The site on 30S ribosomal protein S21 from Halococcus salifodinae posed a problem of mixed chemistry. Its helices presented aromatic and leucine side chains among glutamates, glutamines and lysine, so a binder had to cover nonpolar surface while accommodating the polar and charged groups beside it.

Target sequence: MHIDKGAGGEFEMASIKSQMRREMKKQERRQIREYKKQLRKQGVPSKERSRLVREFKKELRKQRRNVLRNV

Starting nanobody sequence: QVQLQESGGGLVQAGDSLRLSCAASGRTFSVLPIGWFRQAPGKEREFVAASFIRTYYADSVKGRFTISRNNAKNTVYLQMNSLKPEDTAVYYCVASFTPDSDLLRRPEEYEYWGQGTQVTVSS

Modelled complex:
């Protein structure tokens, strides 16, 4: 019996990668919401909050890309 | 993979100063909580200081210890002045990706812990 498992294995890895990306993005959205909440609680002015949130989003994207690069 | 690497510990005499460093890798903590806990033999972990938007200190170190950061190097420092024998402990660098300013003094707030650096203050 000859079964080609190479294509199936790569398809399964691509599906796992896609699922991980979706779950990581969901978690990132929750983290961003909580981060904004903490900044408001600390009294951070709106302009500075926007800047800090942008930097936090950049870090979250970098970390996601780093994790997925090795999957 | 986040790693926190402490350095700068050692043996000093009461009244001396010492500066601890913690280099973070794997993630950038420039806009997130990072700080210090310590543990003396036979005691529970004790909050020392944290930096998140503002700085926070344990009462026992206020006025003597200063936390600061160099965000370009992803590094946090603890400047310890007027050291006392009671400051003898292993000092741990700690970091959080889930900030809650009410919980910064609690060890459960921090997902990442360094290996620790020993500080010994002799009389």
């Amino acid at each position: 019996m000859h079964i080609d498992k190479g294509a199936g294995g790569e398809f399964e890895m691509a599906s796992i990668k896609s699922q991980m990306r979706r779950e990581m993005k969901k978690q990132e959205r929750r983290q961003i919401r909580e981060y904004k909440k903490q900044l408001r609680k600390q009294g951070v002015p709106s302009k500075e909050r926007s800047r800090l949130v942008r930097e936090f989003k950049k870090e979250l994207r970098k970390q996601r890309r780093n994790v997925l690069r090795n999957v | 993979q986040v790693q926190l690497q402490e350095s700068g510990g050692g043996l000093v005499q009461a009244g001396d100063s010492l500066r601890l460093s913690c280099a973070a890798s794997g993630r950038t903590f420039s806009v997130l909580p990072i700080g210090w806990f310590r543990q003396a033999p036979g005691k529970e972990r004790e909050f020392v200081a944290a930096s998140f938007i503002r700085t926070y200190y344990a009462d026992s170190v206020k006025g003597r210890f200063t936390i600061s950061r160099n965000n370009a190097k992803n590094t946090v420092y603890l400047q310890m002045n007027s050291l006392k024998p009671e400051d003898t402990a292993v000092y741990y660098c700690v970091a959080s990706f889930t900030p809650d300013s009410d919980l910064l003094r609690r060890p459960e707030e921090y997902e990442y812990w360094g290996q620790g650096t020993q500080v010994t203050v002799s009389s």

Residues were numbered sequentially along each chain, without an antibody numbering scheme. All structures and binding effects were model predictions, and experiments might show something different.

In the starting design, the nanobody's CDR1 lay against target Y35 and the stretch from L52 to Q63, while CDR2 met Y35, Q38, L39 and Q42. CDR3 reached into both regions. Each trial made one substitution in the running best, initially this design.

Trial 1 tested P99E in CDR3, where the proline rested against target Y35. The variant ranked far lower. It could not be placed reliably on the target, possibly because a carboxylate was poorly suited to a position beside an aromatic ring and near target E34.

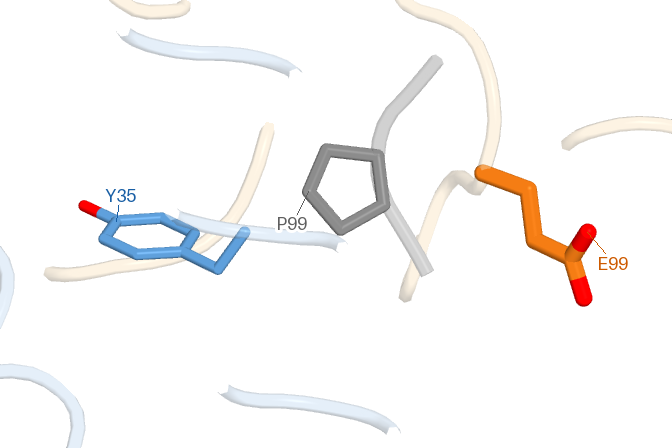
P99E near target Y35, overlaid on the earlier pose, with the old side chain gray, the new one orange and target residues blue, as in all close-ups. These views use one predicted model apiece and draw its polar contacts as dashes; a bond that most other predictions lack is treated as absent in the text.

In trial 2, V31L altered a CDR1 valine that contacted target Y35, L52, E55 and F56 and hydrogen-bonded to Y35 through its backbone. Predicted binding was much weaker, and no dependable binding mode emerged. Leucine kept the nonpolar character but may have been too long for this enclosed position.

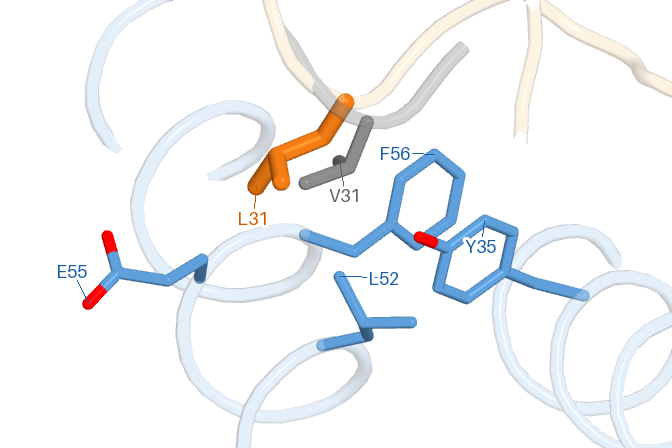
V31L among target Y35, L52, E55 and F56.

Trial 3 introduced D102S at a CDR3 aspartate that formed a salt bridge with target K41. The variant scored below the running best, and its placement was uncertain. A neutral serine could not pair charges with the lysine, which probably mattered in the starting arrangement.

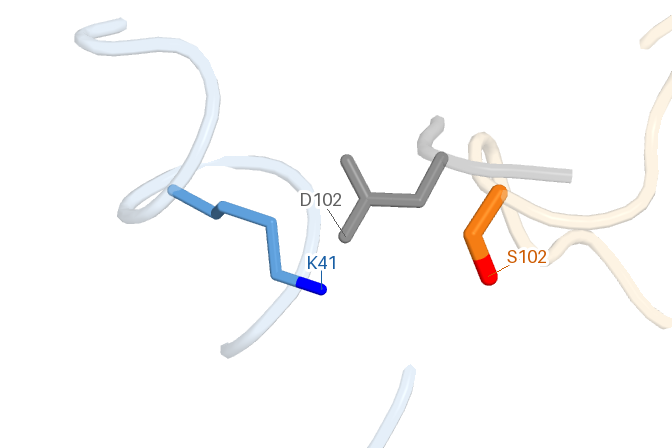
D102S beside target K41.

In trial 4, I53V shortened a CDR2 side chain that lay against target L39. Predicted binding was essentially unchanged, and isoleucine was retained. The valine met target Q42 and V44 instead, suggesting that a similar branched side chain could find comparable contacts nearby.

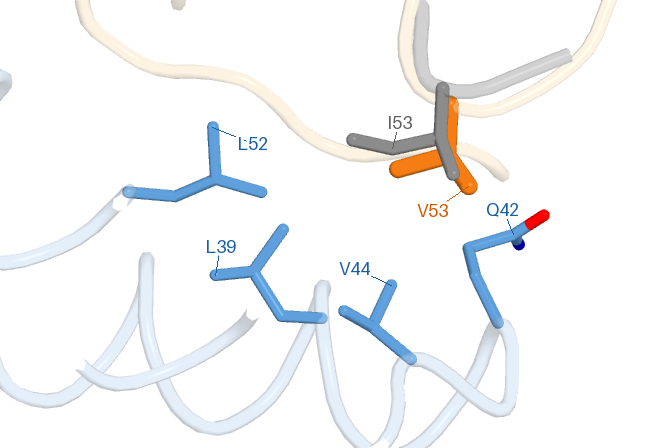
I53V with target L39, Q42, V44 and L52.

Trial 5, Y56F, removed the hydroxyl from a CDR2 tyrosine hydrogen-bonded to target Q42. The substitution was predicted to diminish binding and left the complex poorly defined. Because the ring was preserved, the missing hydroxyl bond was the likely cause.

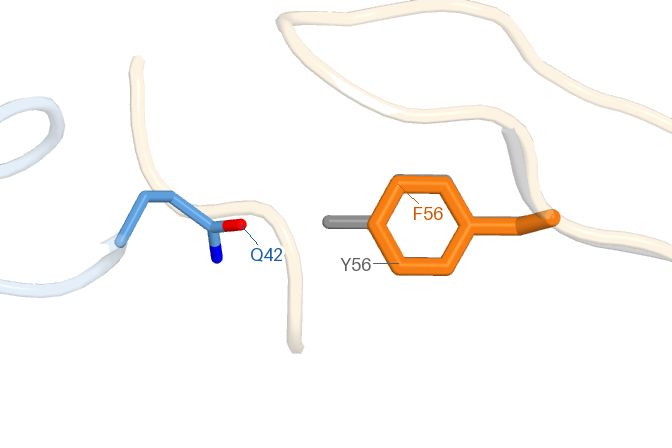
Y56F near target Q42, overlaid on the earlier pose.

Trial 6 returned to the CDR3 proline against target Y35 with P99A. This variant was predicted to bind more tightly and became the running best. The alanine contacted target Q31, E34, Y35 and F56, and its backbone hydrogen-bonded to Q31. Removing the proline ring plausibly freed the backbone and let the loop settle closer, without the charge that glutamate had brought.

The whole nanobody also shifted. Its R27 gained a salt bridge with target E59, L32 reached E59, and I53 reached Y35. In exchange, nanobody V31 lost its bond to Y35 and its contact with L52, and R54 lost its bond to the backbone of target Q42.

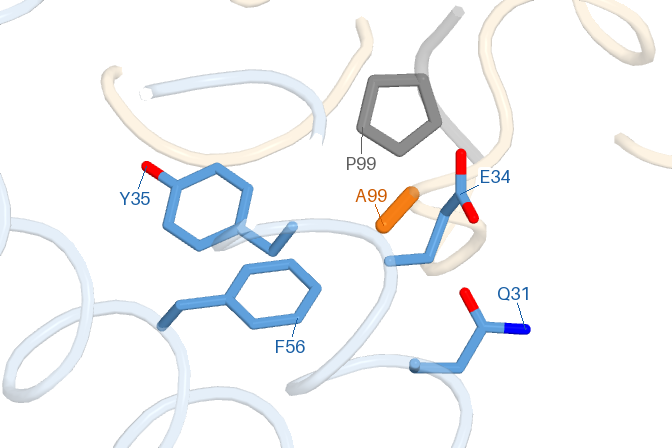
P99A among target Q31, E34, Y35 and F56.

In trial 7, A99W replaced the new alanine, with its contacts to target Q31, E34, Y35 and F56. The variant ranked lower. Tryptophan only grazed target Q38 and Q42, and the nanobody moved again. Its V31 regained the backbone bond to Y35 and CDR2 picked up L39 and V44 contacts, but the R27–Q63, L32–E59 and I53–Y35 pairings between nanobody and target were lost. The indole was probably too large for the space that alanine occupied.

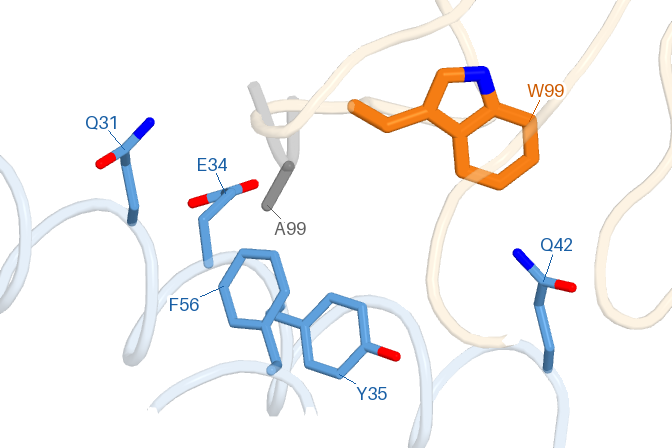
A99W with target Q31, E34, Y35, Q42 and F56.

Trial 8 made F97L in CDR3, where the phenylalanine now lay against target L60 and Q63. Predicted binding was weaker. Leucine kept the Q63 contact but not the one with L60, suggesting that the longer, broader ring was needed to reach the nonpolar surface.

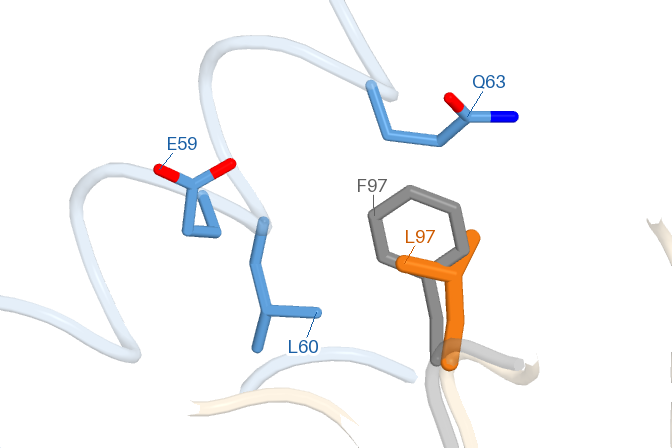
F97L with target E59, L60 and Q63.

In trial 9, L32I changed a CDR1 leucine in contact with target F56 and E59. The variant scored far below the running best and had no well-defined position on the target. Since the two residues are isomers, shape was the likely cause: isoleucine branches closer to the backbone and may have fitted poorly against F56.

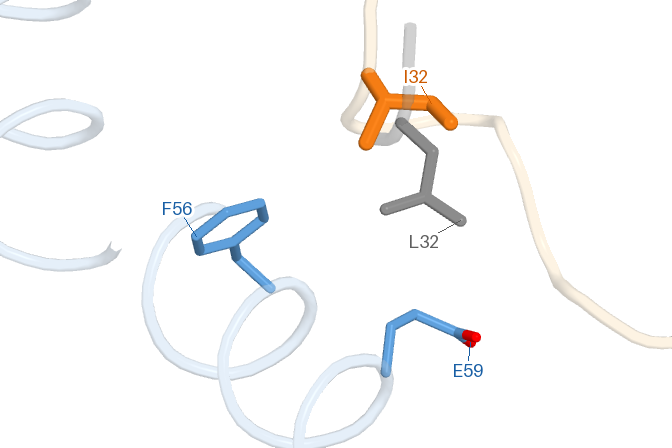
L32I beside target F56 and E59.

Trial 10 placed Y112D at a CDR3 tyrosine hydrogen-bonded to target Q63. The variant was predicted to bind much more weakly, with no reliable geometry for the complex. Aspartate both shortened the side chain and added negative charge on the side of the interface that held target E59, and either might have been responsible.

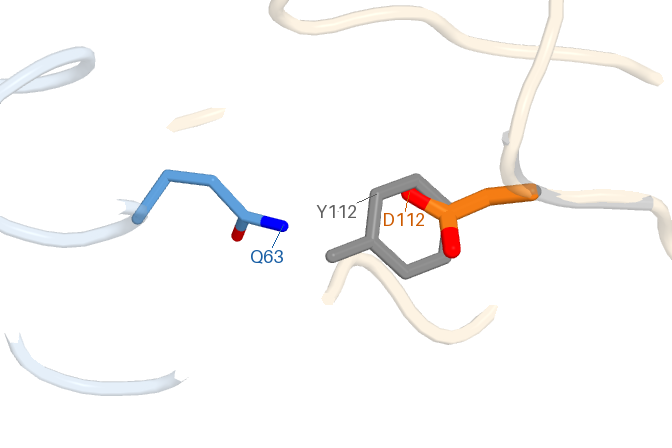
Y112D near target Q63, overlaid on the earlier pose.

In trial 11, I53W enlarged the CDR2 isoleucine, which by then touched target Y35, Q38, L39 and Q42. It ranked far lower, and the nanobody could not be positioned with confidence. Together with the earlier tolerance of valine, this suggested room for a compact branched group but not for a fused ring.

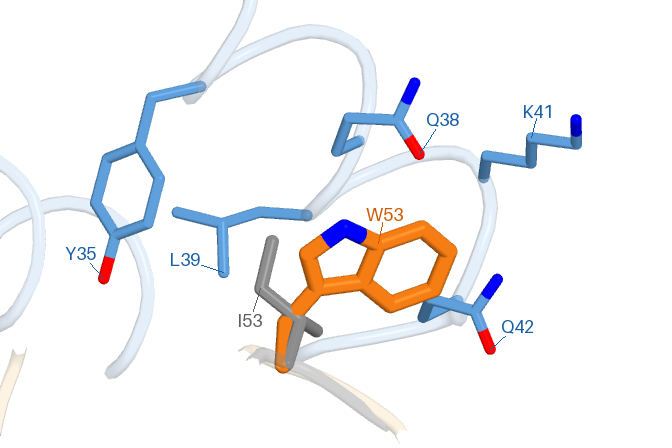
I53W with target Y35, Q38, L39, K41 and Q42, overlaid on the earlier pose.

Trial 12 tested T28H at a CDR1 threonine that now made only marginal contact with target E59. The substitution was predicted to diminish binding sharply, and the binding mode became uncertain. So slight a contact did not explain the loss, although the bulky ring may have crowded the helix.

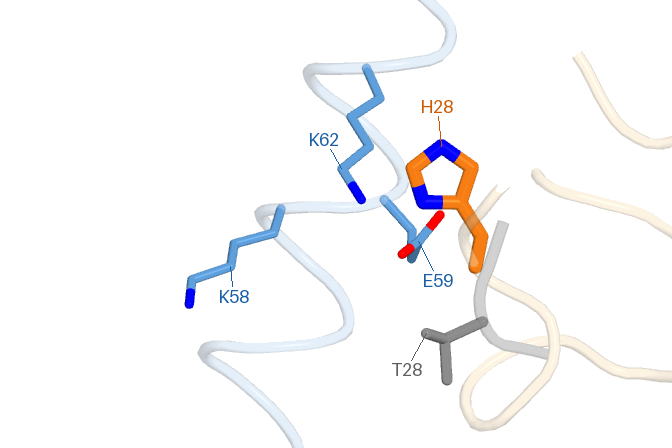
T28H near target K58, E59 and K62, overlaid on the earlier pose.

In trial 13, Y112Q again replaced the tyrosine bonded to target Q63. The variant ranked about level with the running best and was not carried forward. Glutamine made no consistent contact with the target, and nanobody R27 also lost its bond to Q63. These bonds therefore seemed dispensable, pointing to aspartate's own charge or shape as the problem in trial 10.

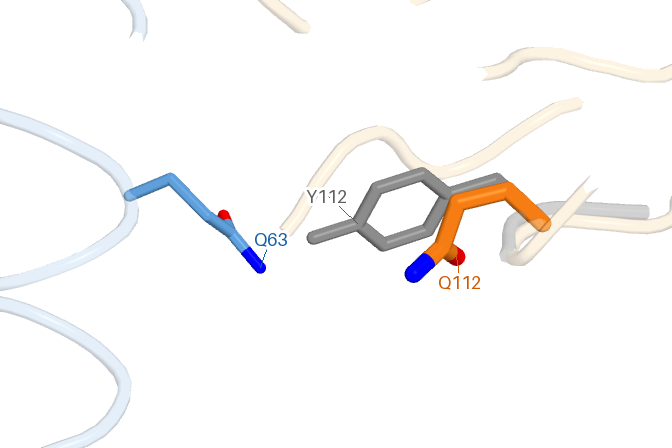
Y112Q beside target Q63.

Trial 14, F52L, exchanged a CDR2 phenylalanine that rested on target Y35. The variant scored below the running best. Leucine only brushed Y35, and the R27–Q63, L32–E59 and I53–Y35 pairings disappeared, although nanobody V31, I53 and Y56 gained interactions with target Y35, V44 and Q42, respectively. The contact between aromatic rings may have helped hold the arrangement that followed P99A.

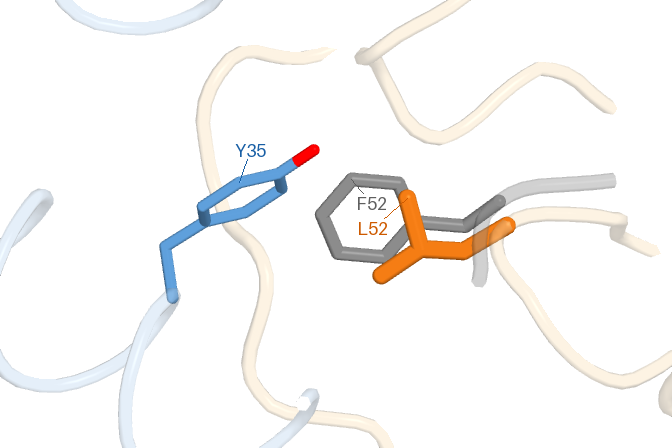
F52L beside target Y35.

In trial 15, A99N altered the alanine lying among target Q31, E34, Y35 and F56. Predicted binding was far weaker, and no trustworthy complex was obtained. Glutamate, tryptophan and asparagine all lack proline's backbone constraint, so backbone freedom alone did not account for alanine's advantage. The position apparently also needed a small, nonpolar side chain.

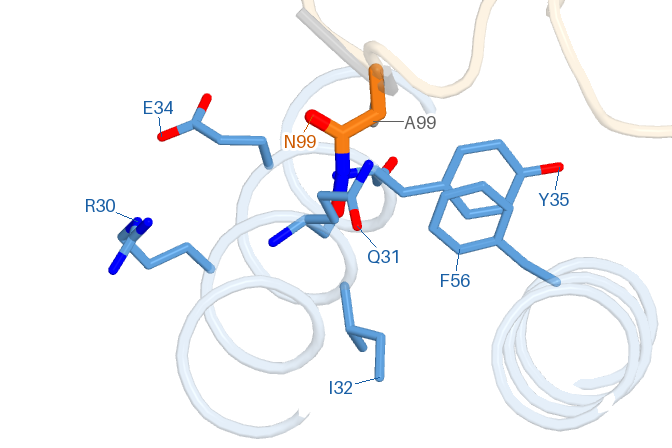
A99N among target R30, Q31, I32, E34, Y35 and F56.

Trial 16 made D100G at a CDR3 aspartate that sat close to the similarly charged target E34. The variant ranked far lower and could not be placed reliably. The contacts did not explain this, since removing a repulsion would ordinarily help. Glycine may have made the loop too flexible next to A99.

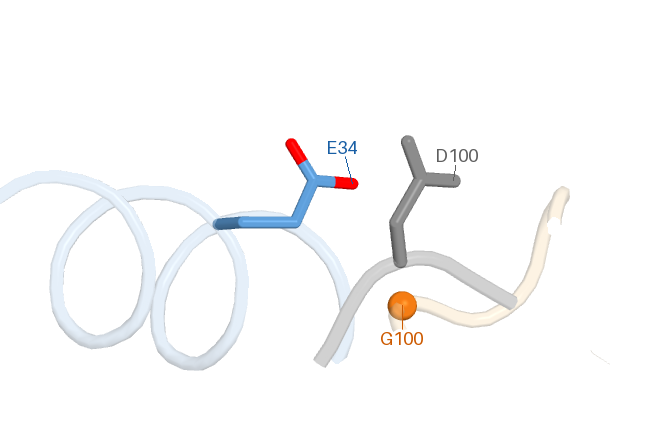
D100G near target E34, overlaid on the earlier pose.

In trial 17, T28N replaced the CDR1 threonine that skimmed target E59. The substitution was predicted to boost binding greatly and gave a new running best. Asparagine hydrogen-bonded to target E55, lay against E59 and bonded to E59 through its backbone. Nanobody R27 also gained contact with target K62, and Y112 settled against Q63. The short amide probably offered a donor at the right distance from E55 without histidine's bulk.

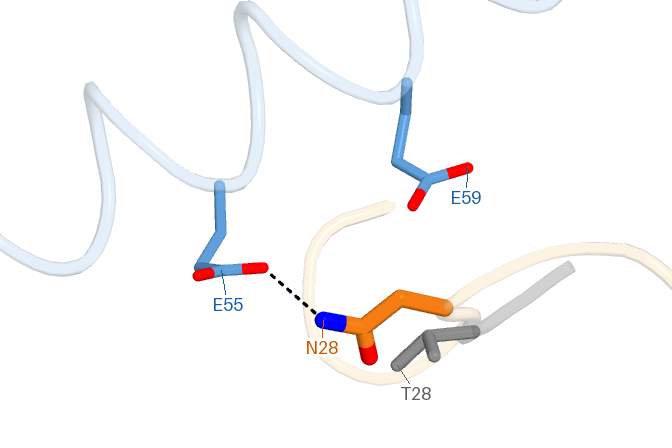
T28N beside target E55 and E59.

Trial 18 tested N28R at this asparagine, bonded to target E55 and E59. The variant was predicted to bind more weakly. Arginine made only a glancing contact with E59, the hydrogen bonds were gone, and nanobody Y112 no longer lay against target Q63. Despite its complementary charge, arginine was probably too long to reproduce asparagine's geometry.

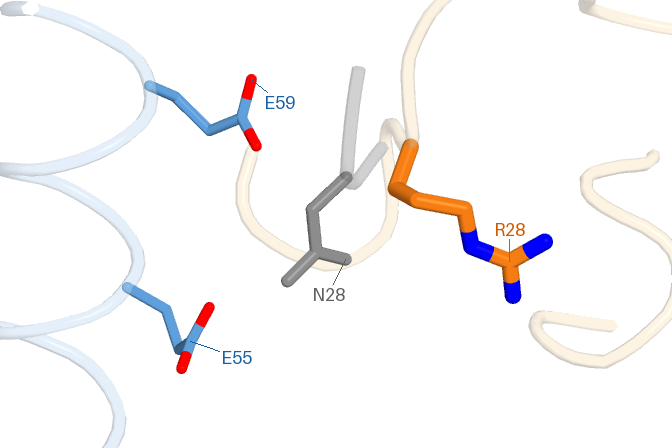
N28R beside target E55 and E59.

The best design overall carried P99A and T28N. It ranked far above the starting nanobody, and its predicted interface was of moderate confidence.

Final sequence: QVQLQESGGGLVQAGDSLRLSCAASGRNFSVLPIGWFRQAPGKEREFVAASFIRTYYADSVKGRFTISRNNAKNTVYLQMNSLKPEDTAVYYCVASFTADSDLLRRPEEYEYWGQGTQVTVSS

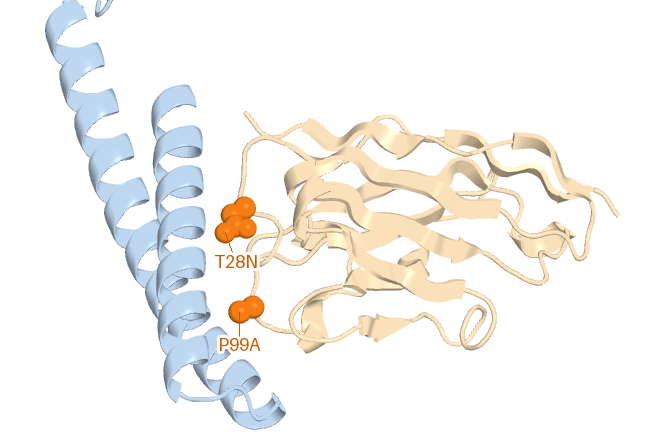
The final complex, with the target pale blue, the nanobody pale orange and side chains differing from the start as orange spheres.

For this target, the predictions favored close fit over added bulk or charge. The interface relied on a small nonpolar residue at nanobody position 99, seated against target Y35 and F56 with a backbone bond to Q31, and on a short amide at position 28, engaging target E55 and E59. Around these, the predictions favored phenylalanine at 52 against target Y35 and at 97 against L60, leucine at 32 against F56, and compact branched residues at 31 and 53. Position 112 tolerated tyrosine or glutamine. Nanobody Y56 and D102 appeared to matter in the starting arrangement, although neither was part of the final interface.

The changes to avoid, according to the predictions, were larger or polar side chains in place of A99, histidine or arginine at 28, leucine at 31, 52 or 97, isoleucine at 32, tryptophan at 53, aspartate at 112 and glycine at 100.